User: A phenylalanine near the N-terminus of my target, a bacterial ArsR/SmtB family transcription factor, sits in the site covered by a 91-residue minibinder.

Target: MDIISALSAFNALSQETRLGIFRLLVEHGMEGAAAGVLSDTLDIPHNTLSFHLSHLSQAGLVTSQRDGRRIIYKANLDAMQSLVGF

Starting binder: GPASWAARRRRRLEERLREQIARLRRKVIKYIMKDLPPDSDNENELRFYIMMARAYLKVVPDIDPERAERIERRIREAERRLRELRRERRS

Predicted complex (target, then binder):
């Protein structure tokens, strides 16, 4: 992991909502969660959630996978491990 | 020469960036460790707790020795619980 990527990832985690999303996705594990589940659980608007998920994805902390018509989000724990060991 | 000067300048910039990252890392880890639950039957939560708790002990300076010992005990408990969960899945 290079310096710019590490800085980007730490900045992404330096916001309360994004940290909450990341922790909730850790709880969901390999199954992950759809945006609706995250929005409902965290009680935040879908457009706000989508903005923060995009930021986390760009930082490499969240991955997504298509499951039929839904997009399933998962925490990237390997990226997190690289980040804390930087 | 100019190439030598540029190389030294680049090294100093990289050192400043690494120091900034180290400070930010400590802040993020401290913040996560405030609210991270110590007990769980969720394998991913246990792995995450172990990761963050070890990082906390490594990168946060001047930890109260009693707090450090408590965290070390919780890491051992989490590792034991993780082994139990993995054994149950093999069965």

How do they fit together?

Expert: That residue is the target's Phe10. The binder's first helix runs across it, reaching from Ile3 to Arg23 on the target, while the second helix lies against the target's Phe22, Val26, Leu77, Met80 and Val84. Structures and outcomes here are all computational, with each verdict set by a model's rating of the interface rather than an assay.

User: What does R25A do in the binder's first helix?

Expert: Arg25 rests against the target's Phe10 and Val84 and hydrogen-bonds to the backbone of Val84 and Phe86. The mutant comes out behind the starting design in the prediction. Alanine keeps only the Phe10 contact, so the lost hydrogen bonds are a likely cost.

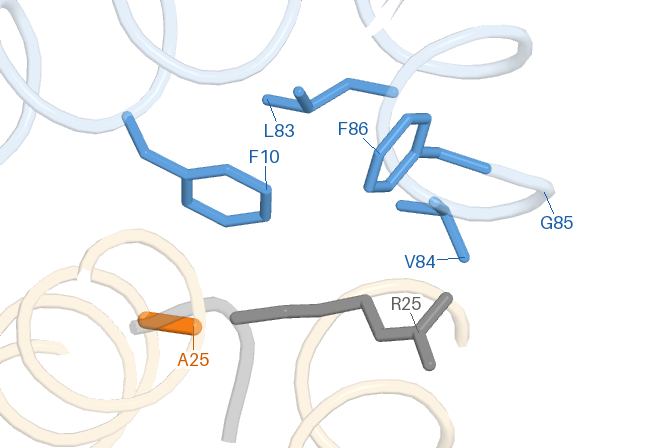
R25A near the target's Phe10, Val84 and Phe86, with the old side chain gray, the new one orange and target residues blue. The close-ups each come from a single predicted structure, whose polar contacts are dashed; the text goes by what most predictions agree on, which may be fewer bonds.

User: And M51F, in the second helix?

Expert: The binder's Met51 lies against the target's Met80, Gln81 and Val84. By the score, phenylalanine is far inferior. It touches the same residues, so contacts alone hardly explain this, though a rigid ring may fit poorly where a flexible chain could settle.

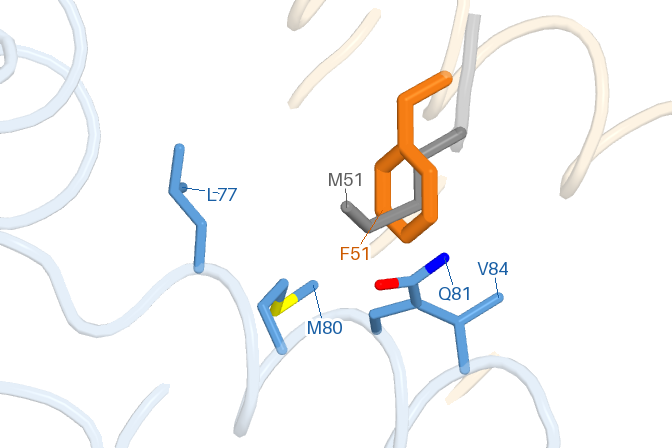
M51F beside the target's Met80, Gln81 and Val84.

User: What about M52A, next door?

Expert: Met52 of the binder meets the target's Met80 and Val84. With alanine the design falls far behind, and the model cannot place it with confidence. Shortening the side chain probably leaves a gap against this hydrophobic patch.

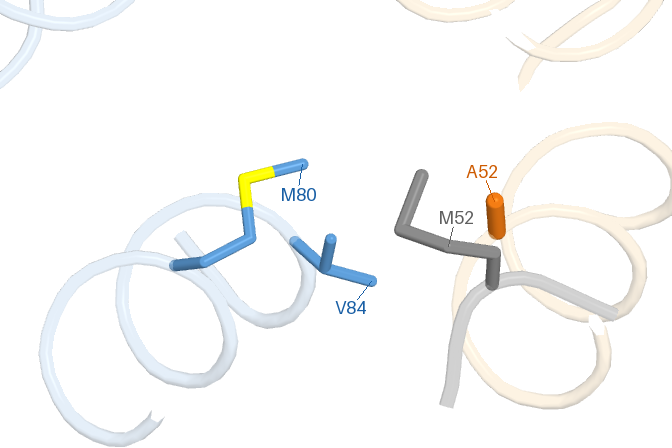
M52A with the target's Met80 and Val84.

User: How does F48T fare?

Expert: The binder's Phe48 nestles among the target's Phe22, Val26, Leu77 and Met80. Threonine is far inferior by the score and yields no reliable binding arrangement. A small, partly polar side chain presumably cannot fill that greasy hollow.

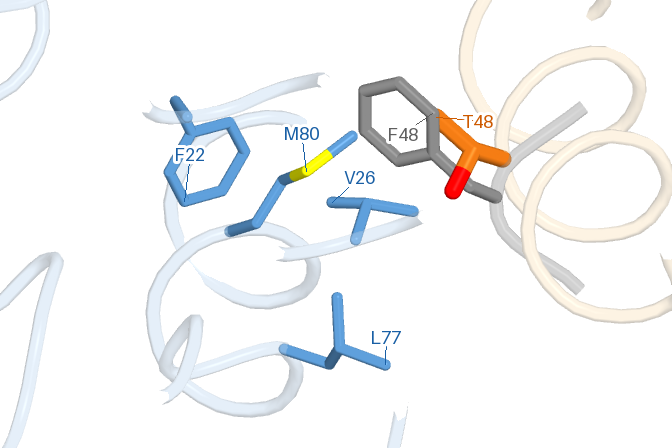
F48T among the target's Phe22, Val26, Leu77 and Met80.

User: Back in the first helix, what happens with L24F?

Expert: Leu24 of the binder leans on the target's Phe10. This step comes out far behind in the prediction, leaving the binder's position uncertain. The ring may be awkward to accommodate beside Phe10.

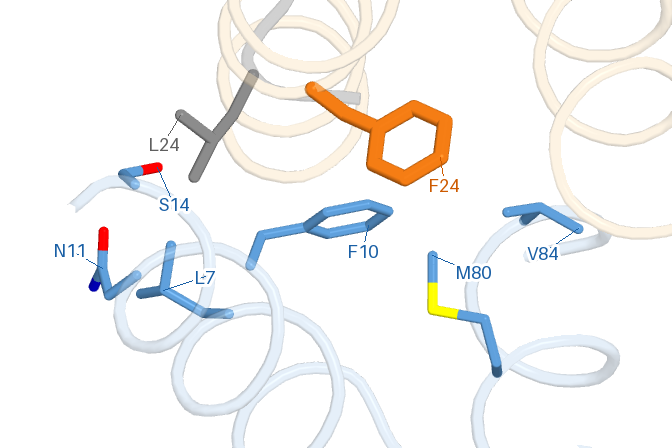
L24F laid onto the earlier design's pose, near the target's Leu7, Phe10 and Asn11.

User: And R25I?

Expert: This replaces the binder arginine that touches the target's Phe10 and bonds to the backbone of Val84 and Phe86. The result is far inferior, with no trustworthy model of the complex. Isoleucine's side chain cannot donate hydrogen bonds, and its branching may add crowding that alanine avoids.

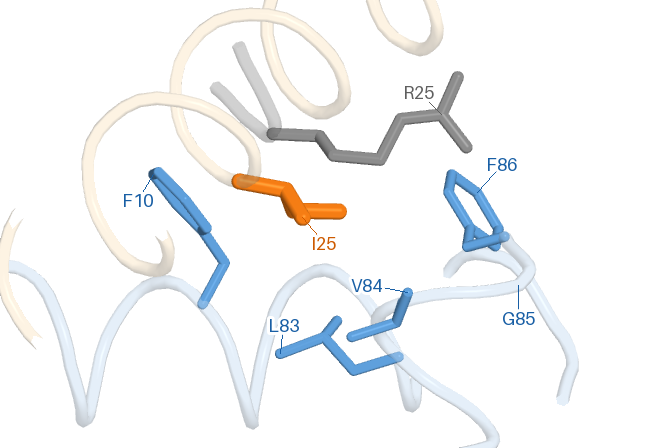
R25I near the target's Phe10, Val84 and Phe86.

User: What does the prediction say about F48I?

Expert: The binder gives up the ring lodged among the target's Phe22, Val26, Leu77 and Met80. It comes out far behind and finds no dependable placement. Since isoleucine is hydrophobic too, the hollow seems to need the ring's size or shape.

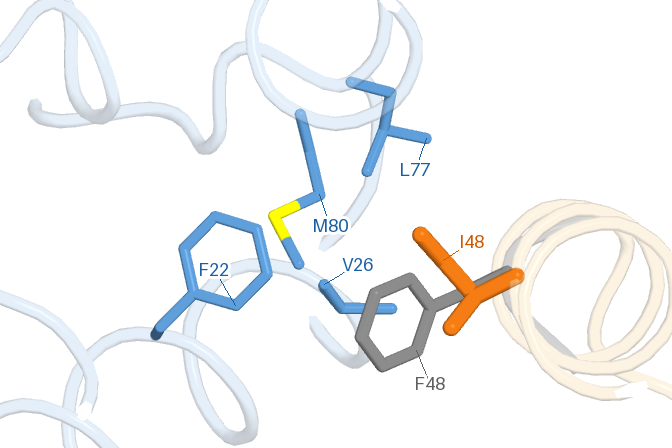
F48I with the target's Phe22, Val26, Leu77 and Met80.

User: How about L24M?

Expert: Methionine replaces the binder leucine on the target's Phe10, and the two come out level. It touches Phe10 and Asn11, while the salt bridge from the binder's Asp35 to the target's Arg23 disappears. A flexible chain of similar size apparently fits, but the starting design remains the current lead.

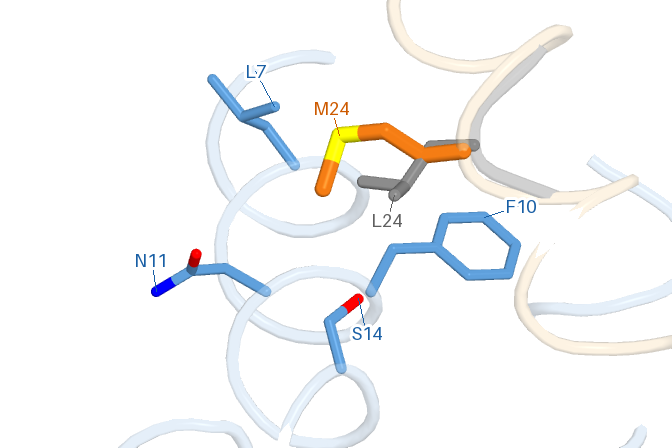
L24M beside the target's Phe10 and Asn11.

User: What is the effect of R25K?

Expert: The binder's Arg25, again, contacts the target's Phe10 and Val84 and bonds to the backbone of Val84 and Phe86. Lysine comes out far ahead in the prediction, and this design becomes the current lead. All those contacts persist, so they do not explain the gain. Perhaps the compact amino group suits the backbone oxygens at the end of the target chain better than arginine's broad tip.

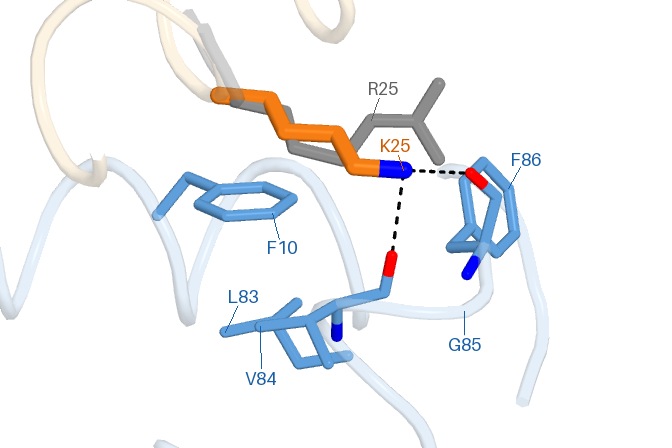
R25K near the target's Phe10, Val84 and Phe86.

User: Starting from there, what does M51I do?

Expert: It changes the binder methionine that lies on the target's Met80, Gln81 and Val84. Isoleucine is superior by the score, so the current lead now carries R25K/M51I.

Ile51 keeps Met80 and Gln81, but both it and the binder's Lys25 stop packing against Val84. Elsewhere, the binder's Ile29 reaches the target's Val84, its Glu14 meets Ile3, and its Arg47 hydrogen-bonds to Gln81. A compact side chain may let the helices settle in a way that methionine and the bulkier phenylalanine do not.

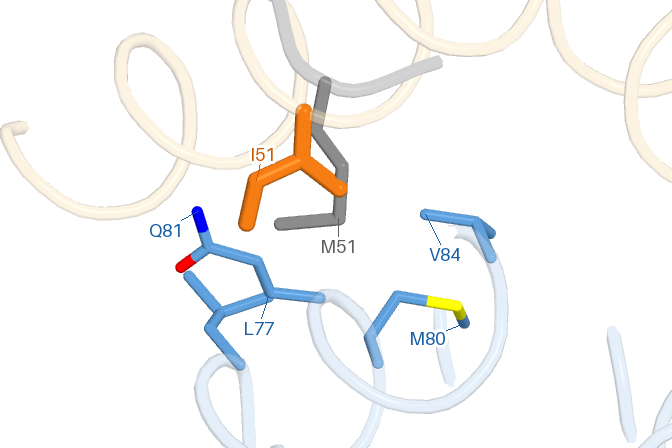
M51I beside the target's Met80, Gln81 and Val84.

User: And R89H, in the third helix?

Expert: The binder's Arg89 has no lasting contact with the target. The mutation ties with the current lead and is not kept. Histidine makes no stable contact either, which probably explains the tie.

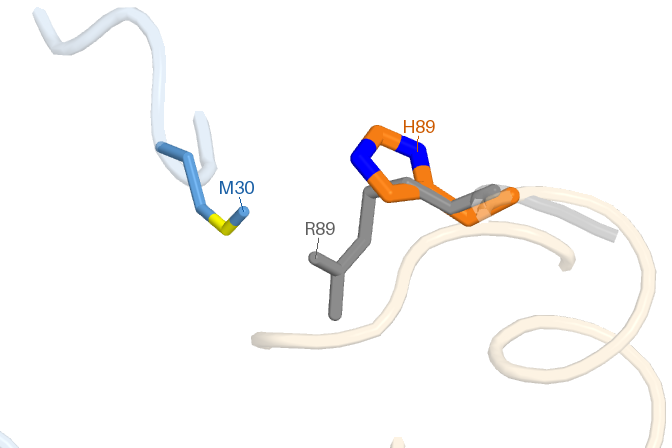
R89H shown with the target's Met30.

User: What happens with Y31Q?

Expert: Tyr31, in the binder's first helix, rests on the target's Leu19. The prediction is essentially unchanged, and the current lead stands. Glutamine only grazes the target's Leu19 and Arg23, suggesting that the ring adds little here.

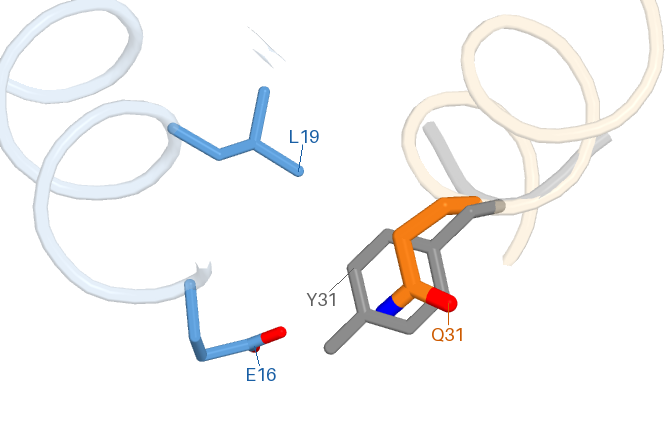
Y31Q near the target's Glu16 and Leu19.

User: How does K25A compare?

Expert: In the current lead, Lys25 touches the target's Phe10 and hydrogen-bonds to the backbone of Val84 and Phe86. Alanine comes out far behind. It retains Phe10 but loses the bonds, and the binder's Glu14, Ile29 and Glu45 slip off the target's Ile3, Val84 and Val26, respectively. A long, positively charged hydrogen-bond donor seems to anchor this region.

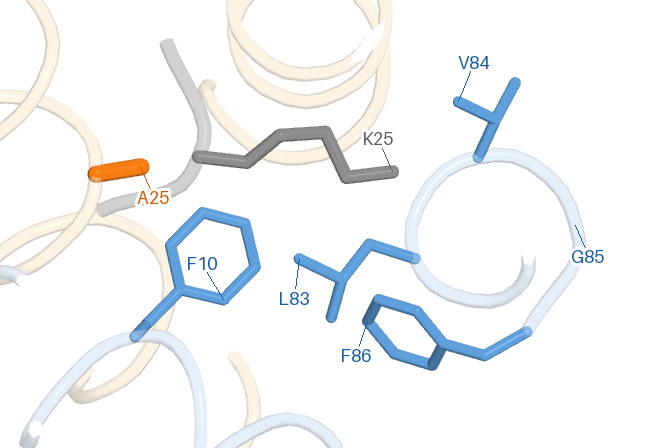
K25A with the target's Phe10, Val84 and Phe86.

User: And F48K?

Expert: The binder's Phe48 still sits among the target's Phe22, Val26, Leu77 and Met80. By the score, lysine is far inferior, and no convincing complex emerges. Like threonine and isoleucine it lacks the ring, and it would also bring a charge into nonpolar surroundings.

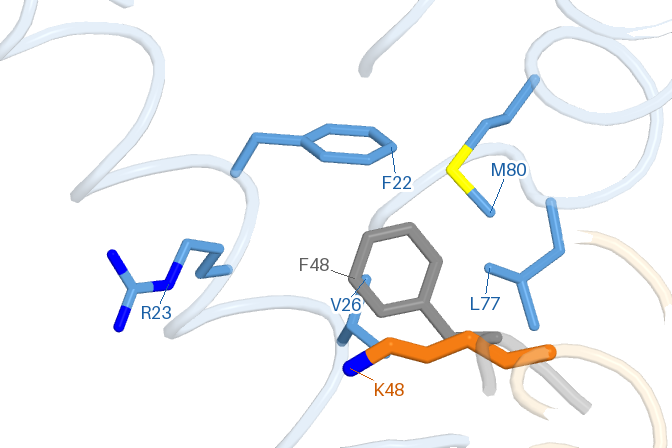
F48K among the target's Phe22, Val26, Leu77 and Met80.

User: What about L24Y?

Expert: In the current lead, Leu24 touches the target's Phe10 and Asn11. Tyrosine comes out behind in the prediction. It keeps both contacts, but the binder's Glu14 leaves the target's Ile3, and its Asp35 loses the salt bridge to Arg23. Methionine lost that bridge without penalty, so ring bulk, shared with phenylalanine, is the likelier cause.

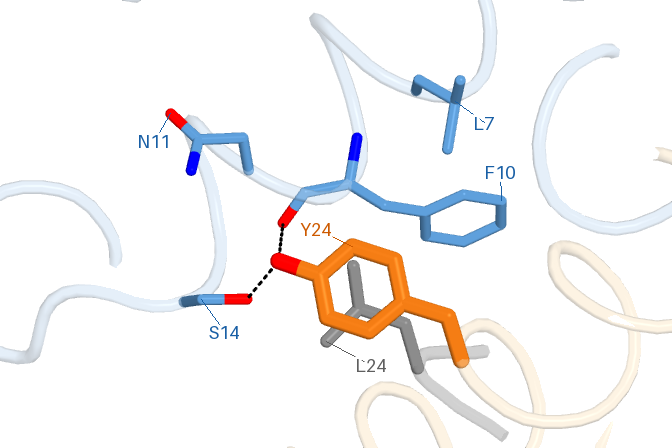
L24Y beside the target's Phe10 and Asn11.

User: How does I29V turn out?

Expert: The binder's Ile29 lies against the target's Val84. Valine is on a par by the score and is not carried forward. It only brushes Val84, but the binder's Lys25 regains its packing there, which may compensate.

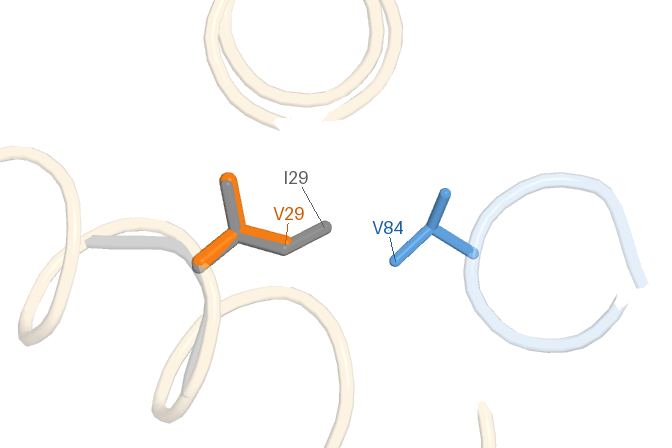
I29V next to the target's Val84.

User: And R18L?

Expert: Arg18 of the binder contacts the target's Ile3. The mutant draws level with the current lead without replacing it. Leucine touches the target's Ile3 and also Phe86, so neither the charge nor the extra packing appears to matter much.

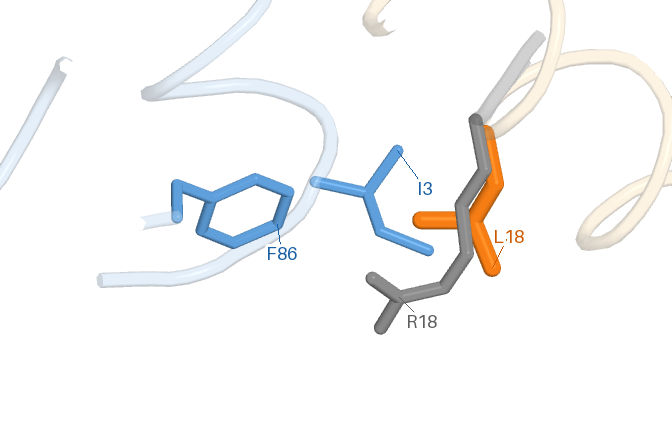
R18L with the target's Ile3 and Phe86.

User: What does I21V do?

Expert: The binder's Ile21 sits among the target's Ile3, Leu7, Phe10 and Phe86. The prediction hardly moves, and isoleucine stays. Valine reaches the same residues, which probably suffices, although the binder's Glu14 leaves the target's Ile3 and its Lys25 loses the bond to Val84. That bond alone therefore seems dispensable.

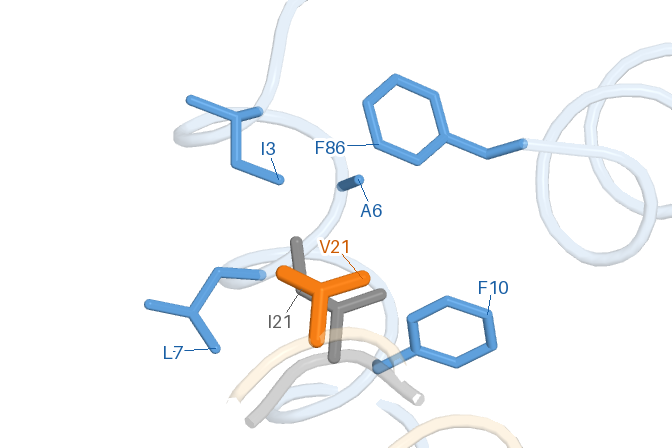
I21V among the target's Ile3, Leu7, Phe10 and Phe86.

User: Which design is best overall?

Expert: R25K/M51I, which comes out far ahead of the start and has a confidently predicted interface.

Final binder: GPASWAARRRRRLEERLREQIARLKRKVIKYIMKDLPPDSDNENELRFYIIMARAYLKVVPDIDPERAERIERRIREAERRLRELRRERRS

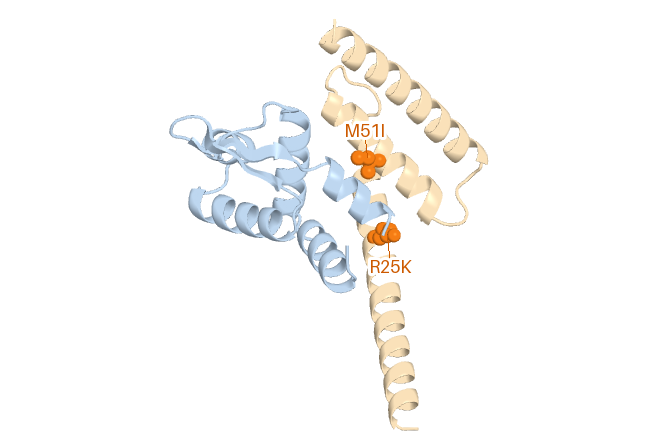
The whole final complex, with the target pale blue, the binder pale orange and the side chains changed by R25K/M51I as orange spheres.

User: So what does this target want from a binder?

Expert: The predictions favor hydrophobic side chains of the right shape, together with a polar anchor. On the binder's second helix, they favor phenylalanine at 48 for the hollow formed by the target's Phe22, Val26, Leu77 and Met80. They also favor methionine over alanine at 52 and a compact isoleucine at 51, both against the target's Met80.

On the first helix, they favor lysine at 25, within reach of the backbone of the target's Val84 and Phe86, and leucine or methionine at 24, against the target's Phe10. Binder positions 18, 21, 29, 31 and 89 each tolerate the one substitution tried, without gaining from it.

The changes to avoid, by these predictions, are aromatic rings at binder positions 24 and 51, losing the ring at 48, trimming 52 to alanine, and a side chain at 25 that cannot donate hydrogen bonds.